# Side-chain substitutions in a minibinder against a MYLIP-A-like ligase

The surface covered by the starting binder is largely nonpolar, with aromatic side chains lying between a proline-containing loop and a helical stretch. It belongs to the E3 ubiquitin-protein ligase MYLIP-A-like from Clupeocephala, and the sequence used may represent a single domain. The binder is a helical chain of 74 residues.

Target sequence: MLCHITRPDSVVMEVDVDQKANGEDCLHKVCRKLGIIEVDYFGLQFCGSKGESLWLNLRNRISQQMDNLAPCRLKLRVKFFVEPHLTLQEQTRGKFDLPYANSVW

Starting binder: MSREERLRRIRREMVRAVRRLLFGAGGLVTVEEAPEIMRQVMARARGLPPEIRREIRREVRALIREFRARRAAQ

This is the structural model for those sequences.
């Protein structure tokens, strides 16, 4: 399936991925084409049915997350990676645990 | 390792990740993304002691200033 990827600098590029591709398959293909080594600092966003920006889940099939696949329109955006499970034992229990635990990466 | 050493390591690792993102991502990161990067960093730092969070913010702000200056010179 054809994907139109809008880069952070607004340049549009195209990648072709398998119909059963996961979000990470697409992200890795984009990063490889752009020579980006720091794959973990980027994600793909799509437009939800209400016009909201949503992060594509990298572990799930693209076709199961998006309503429009002809073409699949994605934005390559910065998604800062930090160890999200890091917990400081000196903190109040439960308040620090999972600020992003329910976030789809 | 001691609590102080662990916190220092966390701070260094977060700042190092921002440096790699701003200066190492093939030039793809734009100035327009800087506020979002700061927001994401501070969200990840939410559980850290206030003094460590202030240090992270200070160091990341300095990196963003340097990044903006380099882009303006192009």

None of these binders has been made or assayed, so every structure and binding effect is a prediction. Each round applies substitutions to the parent, the best binder up to that point, and compares the variant with it.

## 1. V29G and A43V

Binder V29, in the loop after helix 1, grazes target F42 and V78, while A43 in helix 2 has no stable contact. The modelled interaction gets much weaker, and the parent stands. No reliable bound pose emerges. Glycine may loosen the loop, but its effect cannot be separated from that of A43V.

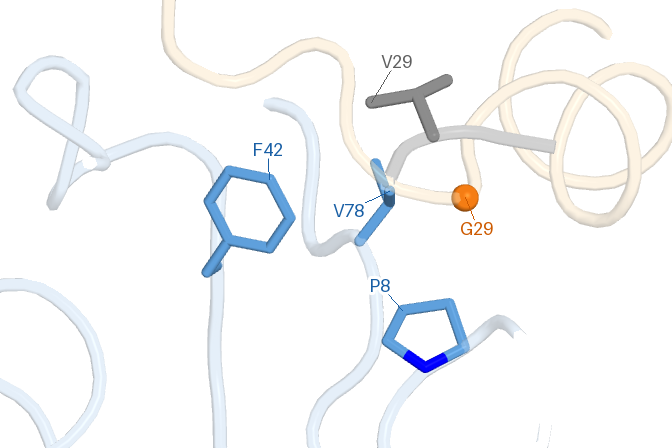
V29G near target P8, F42 and V78, with the old side chain gray, the new one orange and target residues blue. Throughout, dashed lines are the polar contacts of just the one model drawn; the discussion ignores those that don't recur across predictions.

## 2. R6M, R46D and G47F

Binder R6 lightly touches target L88 and Q89, G47 brushes L88 and Q91, and R46 has no lasting partner. Together the substitutions make the modelled interaction far weaker and are discarded. The variant cannot be placed with confidence; removing positive charges or replacing a flexible loop glycine could be responsible.

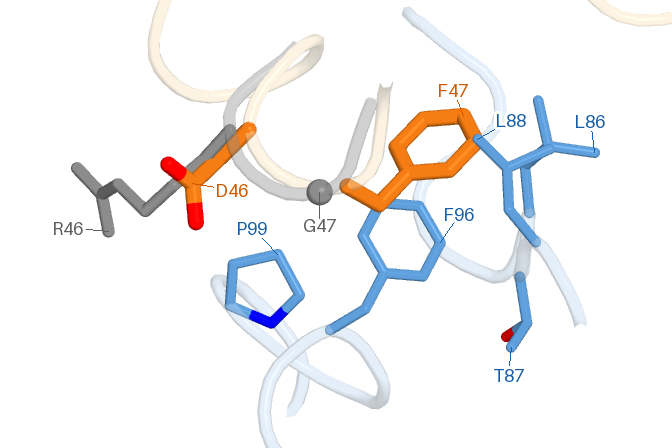
G47F and R46D laid onto the parent's pose, with target L86, T87, L88, F96 and P99.

## 3. E13Q and I37L

Binder E13 makes no consistent contact, and I37 only just reaches target V78. Conservative as the pair is, the modelled interaction weakens sharply, so neither is kept. No dependable pose is found, which the sparse original contacts do not explain.

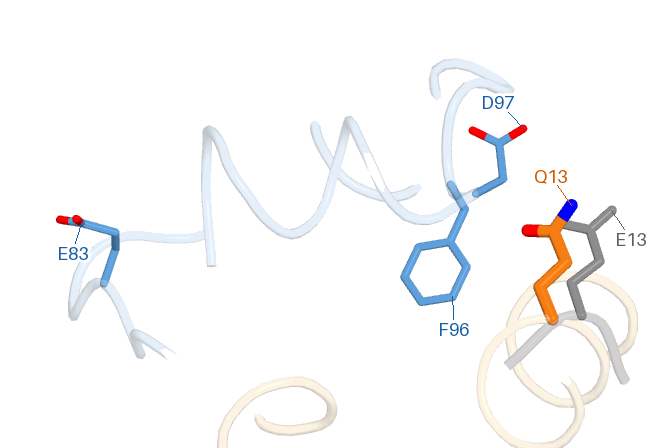
E13Q with target E83, F96 and D97.

## 4. V29L and E33D

Binder V29 skims target F42 and V78, and E33 rests against P8 and V78. The modelled interaction is essentially unchanged, and the parent remains. In a shifted pose, L29 packs against target P8, F42 and V78, while the shorter D33 scarcely reaches P8. Gain and loss may cancel.

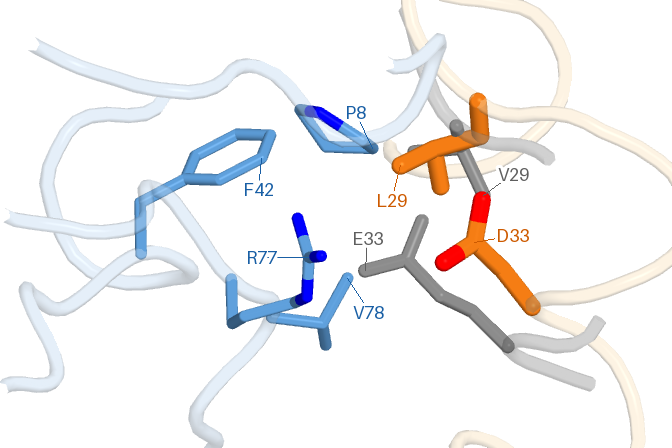
V29L and E33D with target P8, F42, R77 and V78.

## 5. L21I, A25S and T30V

Binder L21 lies against target Y41 and F42, A25 against F42, and T30 against D9. The modelled interaction gets stronger, making this variant the parent.

The binder repositions: I21 meets target Y41, V78 and F80, S25 only grazes F42, and V30 stays on D9. Binder M14 also reaches F80, while R20 contacts Y41 and forms a salt bridge with target E38. Better coverage of the aromatic rings plausibly helps, though no single substitution can be credited.

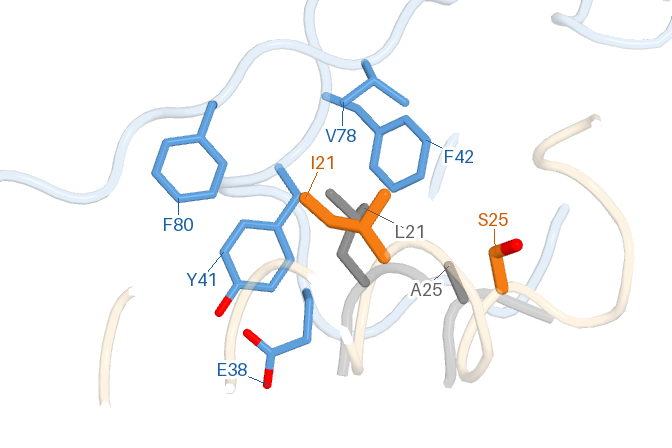
L21I and A25S with target E38, Y41, F42, V78 and F80.

## 6. S25T and R44K

Binder S25 has marginal contact with target F42, and R44 leans on F80. With both replaced, the modelled interaction strengthens, and both carry forward. T25 packs on F42, presumably through its added methyl group, while K44 keeps F80 and pairs with target E83. The pose shifts, bringing binder I10 to target T87 but taking I21 off F80. Either substitution could supply the gain.

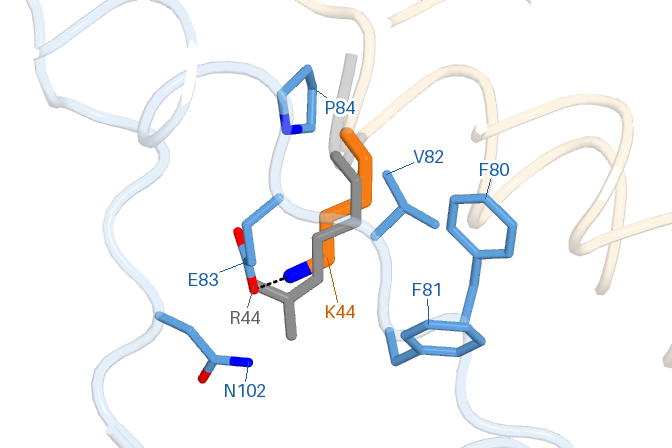
R44K with target F80, F81, V82, E83, P84 and N102.

## 7. K44H

Binder K44 contacts target F80 and forms a salt bridge with E83. Histidine makes the modelled interaction stronger, and this variant becomes the parent.

H44 keeps F80 but gives up the bridge. As the binder resettles, its R3 and R6 pair with target E90, and its I10 moves from P84 and L88 to L86. The compact ring may permit a seating that suits helix 1, outweighing the lost charge pair.

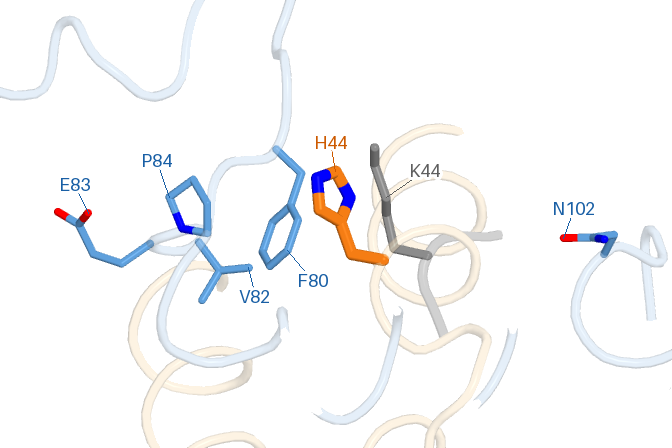
K44H with target F80, V82, E83, P84 and N102.

## 8. E33W and M42W

Binder E33 touches target P8, forms a salt bridge with R77 and hydrogen-bonds to the V78 backbone; M42 has no stable target contact. The modelled interaction becomes much weaker, and the parent is retained.

W33 spreads over target P8, D9, I36 and F42 and hydrogen-bonds to D9, but the pose moves and binder R3 and R6 lose E90. Local bulk may displace distant contacts, although M42W could also be responsible.

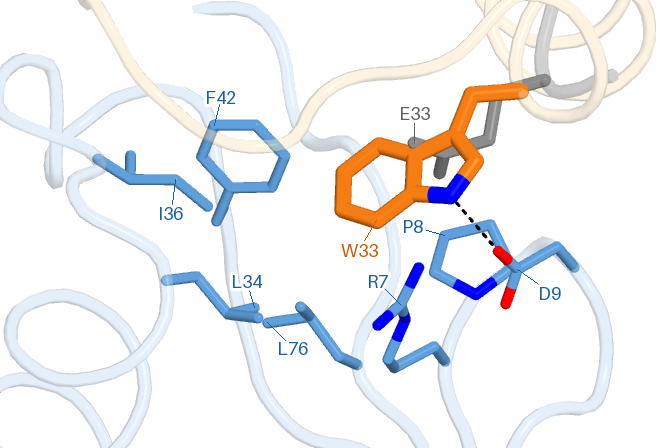
E33W, with the parent laid onto the new pose, beside target R7, P8, D9, L34, I36, F42 and L76.

## 9. M42T

Binder M42, in helix 2, makes no persistent contact with the target. Even so, threonine leaves the modelled interaction far weaker and is dropped. T42 has no partner either, but the pose changes: binder R6 loses target E90, and I10 and E13 lose L86. Methionine may support the binder's own helix packing, which would also fit round 8.

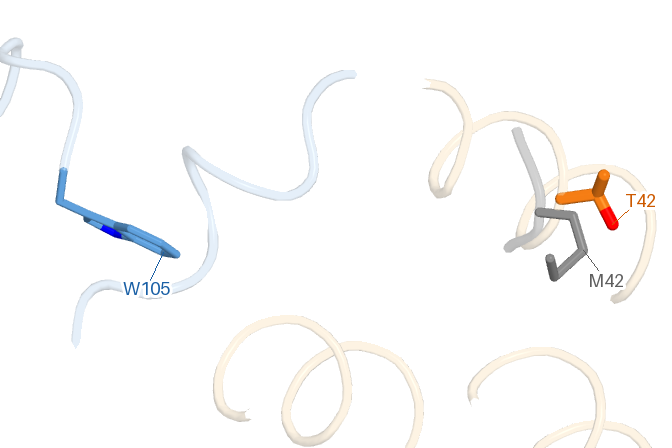
M42T with target W105.

## 10. R3P, Q40L and R57M

Binder R3 pairs with target E90 near the like-charged R93. Q40 packs on target F80 and hydrogen-bonds to the backbone of V78 and F80, while R57 has no regular contact. The modelled interaction weakens greatly, so the parent stands.

P3 and M57 make no stable contact, and L40 packs on V78 and F80 without hydrogen bonds. In the shifted pose binder R6 also loses E90. The missing polar anchors are a likely cause.

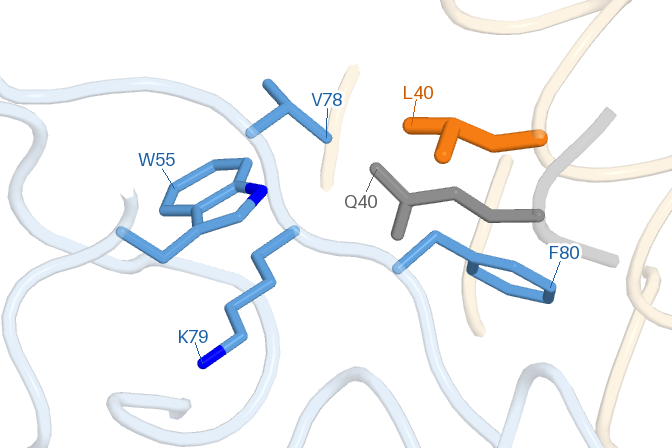
Q40L with target W55, V78, K79 and F80.

## 11. R9K and Q40M

Binder R9 brushes target L86, and Q40 holds the backbone of V78 and F80. A much weaker modelled interaction results, and the pair is discarded. K9 loses contact, M40 lies along target V78, K79 and F80, and binder V29 slips off F42 and V78. Together with round 10, this suggests that nonpolar packing cannot replace the glutamine amide, though neither round isolates it.

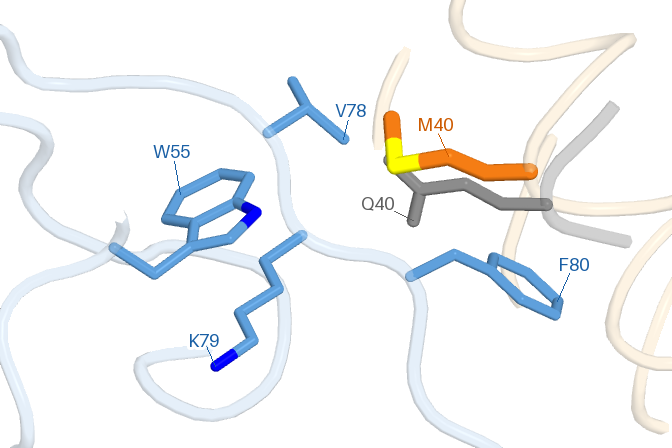
Q40M with target W55, V78, K79 and F80.

## 12. I10A, L28P and R57A

Binder I10 contacts target L86 and T87, L28 nestles among R7, P8, L34, I36 and F42, and R57 has no steady partner. The modelled interaction gets far weaker, leaving the parent in place. The pose shifts, with A10 keeping only L86, P28 only P8 and I36, and A57 still unengaged. Reduced hydrophobic coverage at either site could account for this.

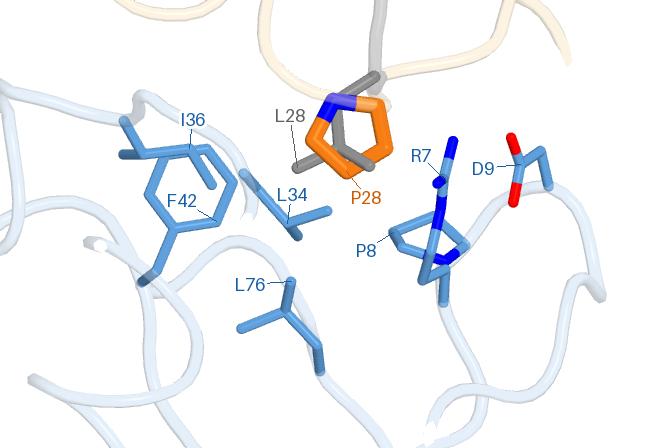
L28P with target R7, P8, D9, L34, I36, F42 and L76.

## 13. V15I, I21L and H44Q

Binder V15 has no stable contact, I21 sits on target Y41 and V78, and H44 on F80. The modelled interaction is weaker, and the set is not kept.

I15 stays unengaged, and L21 trades Y41 for F42. Q44 hydrogen-bonds to the backbone of target F80 and V82, and through its own backbone to Q91, while binder M14 loses F80. The new bonds apparently fail to offset poorer aromatic packing.

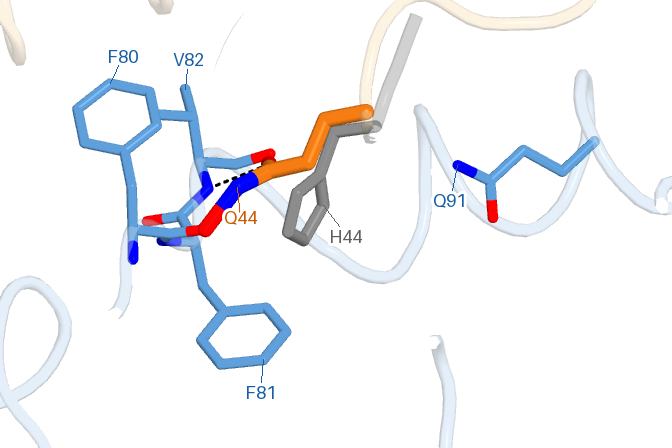
H44Q with target F80, F81, V82 and Q91.

## 14. I10M

Binder I10 rests on target L86 and T87. With methionine the modelled interaction gets weaker, so isoleucine stays. M10 merely grazes T87, and binder R3 loses its bridge to target E90. A branched side chain probably fits here better than a flexible one or the small alanine of round 12.

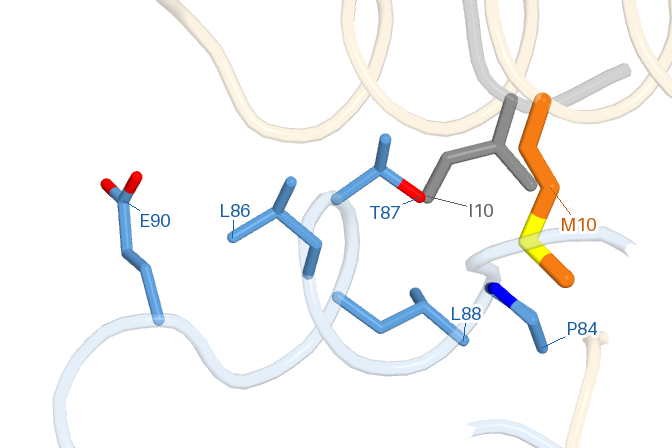
I10M with target P84, L86, T87, L88 and E90.

## 15. L7R

Binder L7 packs against target E90. Arginine leaves the modelled interaction about the same, and the parent is kept. The new side chain retains the packing and adds a salt bridge, but binder R3 loses its own, and E13 leaves target L86. One charge pair seems simply to replace another.

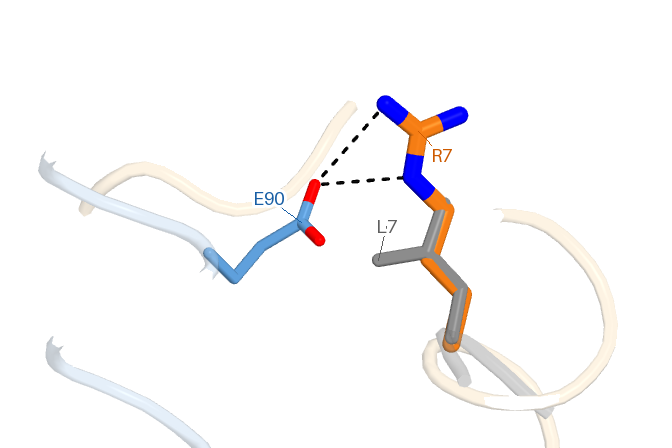
L7R with target E90.

## 16. R3K, E13M and E33D

Binder R3 pairs with target E90, E13 touches L86, and E33 engages P8, R77 and the V78 backbone. The modelled interaction weakens markedly, and all are dropped.

In the altered pose K3 and M13 lack stable contacts, D33 keeps only R77, and binder R6 loses E90. Preserving charge may not preserve reach, but E33D was tolerated alongside V29L in round 4, so the cause is uncertain.

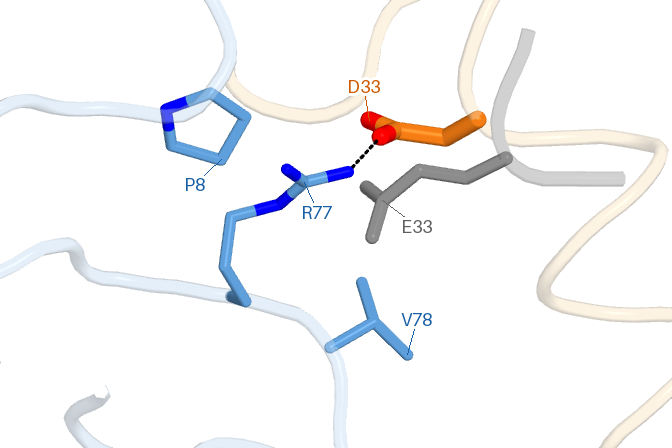
E33D with target P8, R77 and V78.

## 17. V29F

Binder V29 packs against target F42 and V78. This substitution alone makes the modelled interaction much weaker, and valine remains. F29 retains only V78, and binder V30 loses target P8. Since leucine was accommodated in round 4, the rigid ring is probably too bulky.

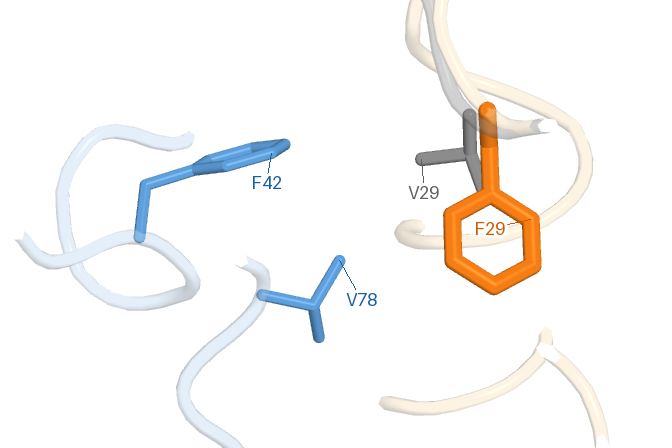
V29F with target F42 and V78.

## 18. A17R, E33D and E51R

Binder A17 sits against target Y41 and F80, E33 engages P8, R77 and V78, and E51 has no stable contact. The modelled interaction gets far weaker, and the parent stands. No credible pose is obtained. Arginine plausibly crowds the aromatic site, though the other substitutions may contribute.

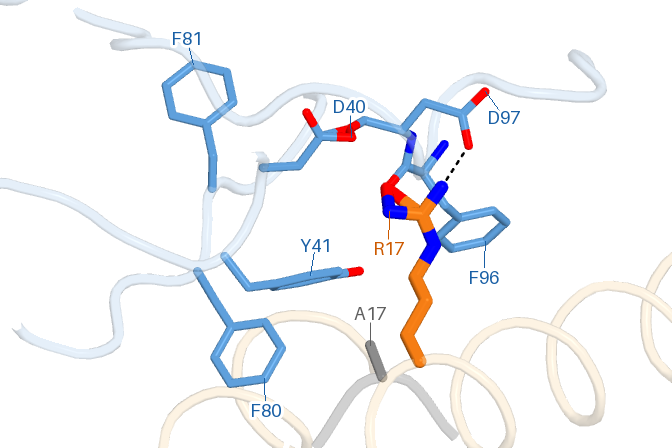
A17R with target D40, Y41, F80, F81, F96 and D97.

## What the predictions favor

The best binder is that of round 7, carrying L21I, A25T, T30V and R44H relative to the start. Its interface is modelled with confidence, and its predicted interaction is far stronger than the starting one.

Best binder: MSREERLRRIRREMVRAVRRILFGTGGLVVVEEAPEIMRQVMAHARGLPPEIRREIRREVRALIREFRARRAAQ

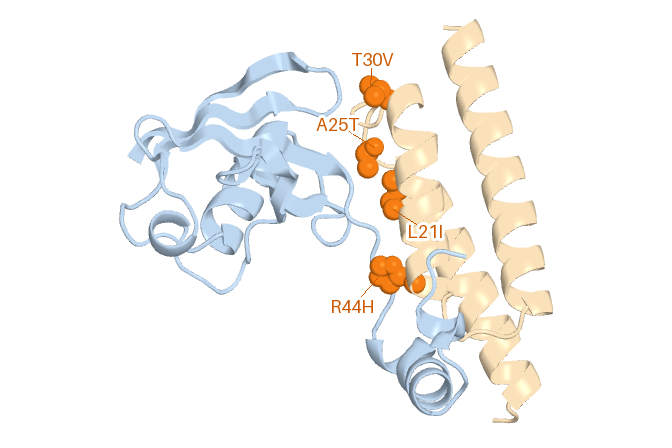
The whole final complex, with the target pale blue, the binder pale orange and side chains that differ from the start as orange spheres.

The predictions favor close nonpolar coverage of target Y41, F42, V78 and F80, supplied by binder M14, a small A17, V18, I21, T25, V29, I37 and V41, with histidine at 44 beside F80. On either flank, they favor leucine at binder position 28, near target P8 and I36, and isoleucine at 10, against L86 and T87.

Polar groups appear to hold this arrangement in register: binder Q40 bonds to the target backbone, E33 pairs with target R77, and R3 and R6 pair with target E90. Several of these preferences rest on combined substitutions and remain tentative.

The models argue against an aromatic ring at binder position 29, methionine at 10 and threonine at 42, and less directly against nonpolar residues at 40 or bulk at 17 and 33. An added local contact is expected to help only if the rest of the interface stays seated.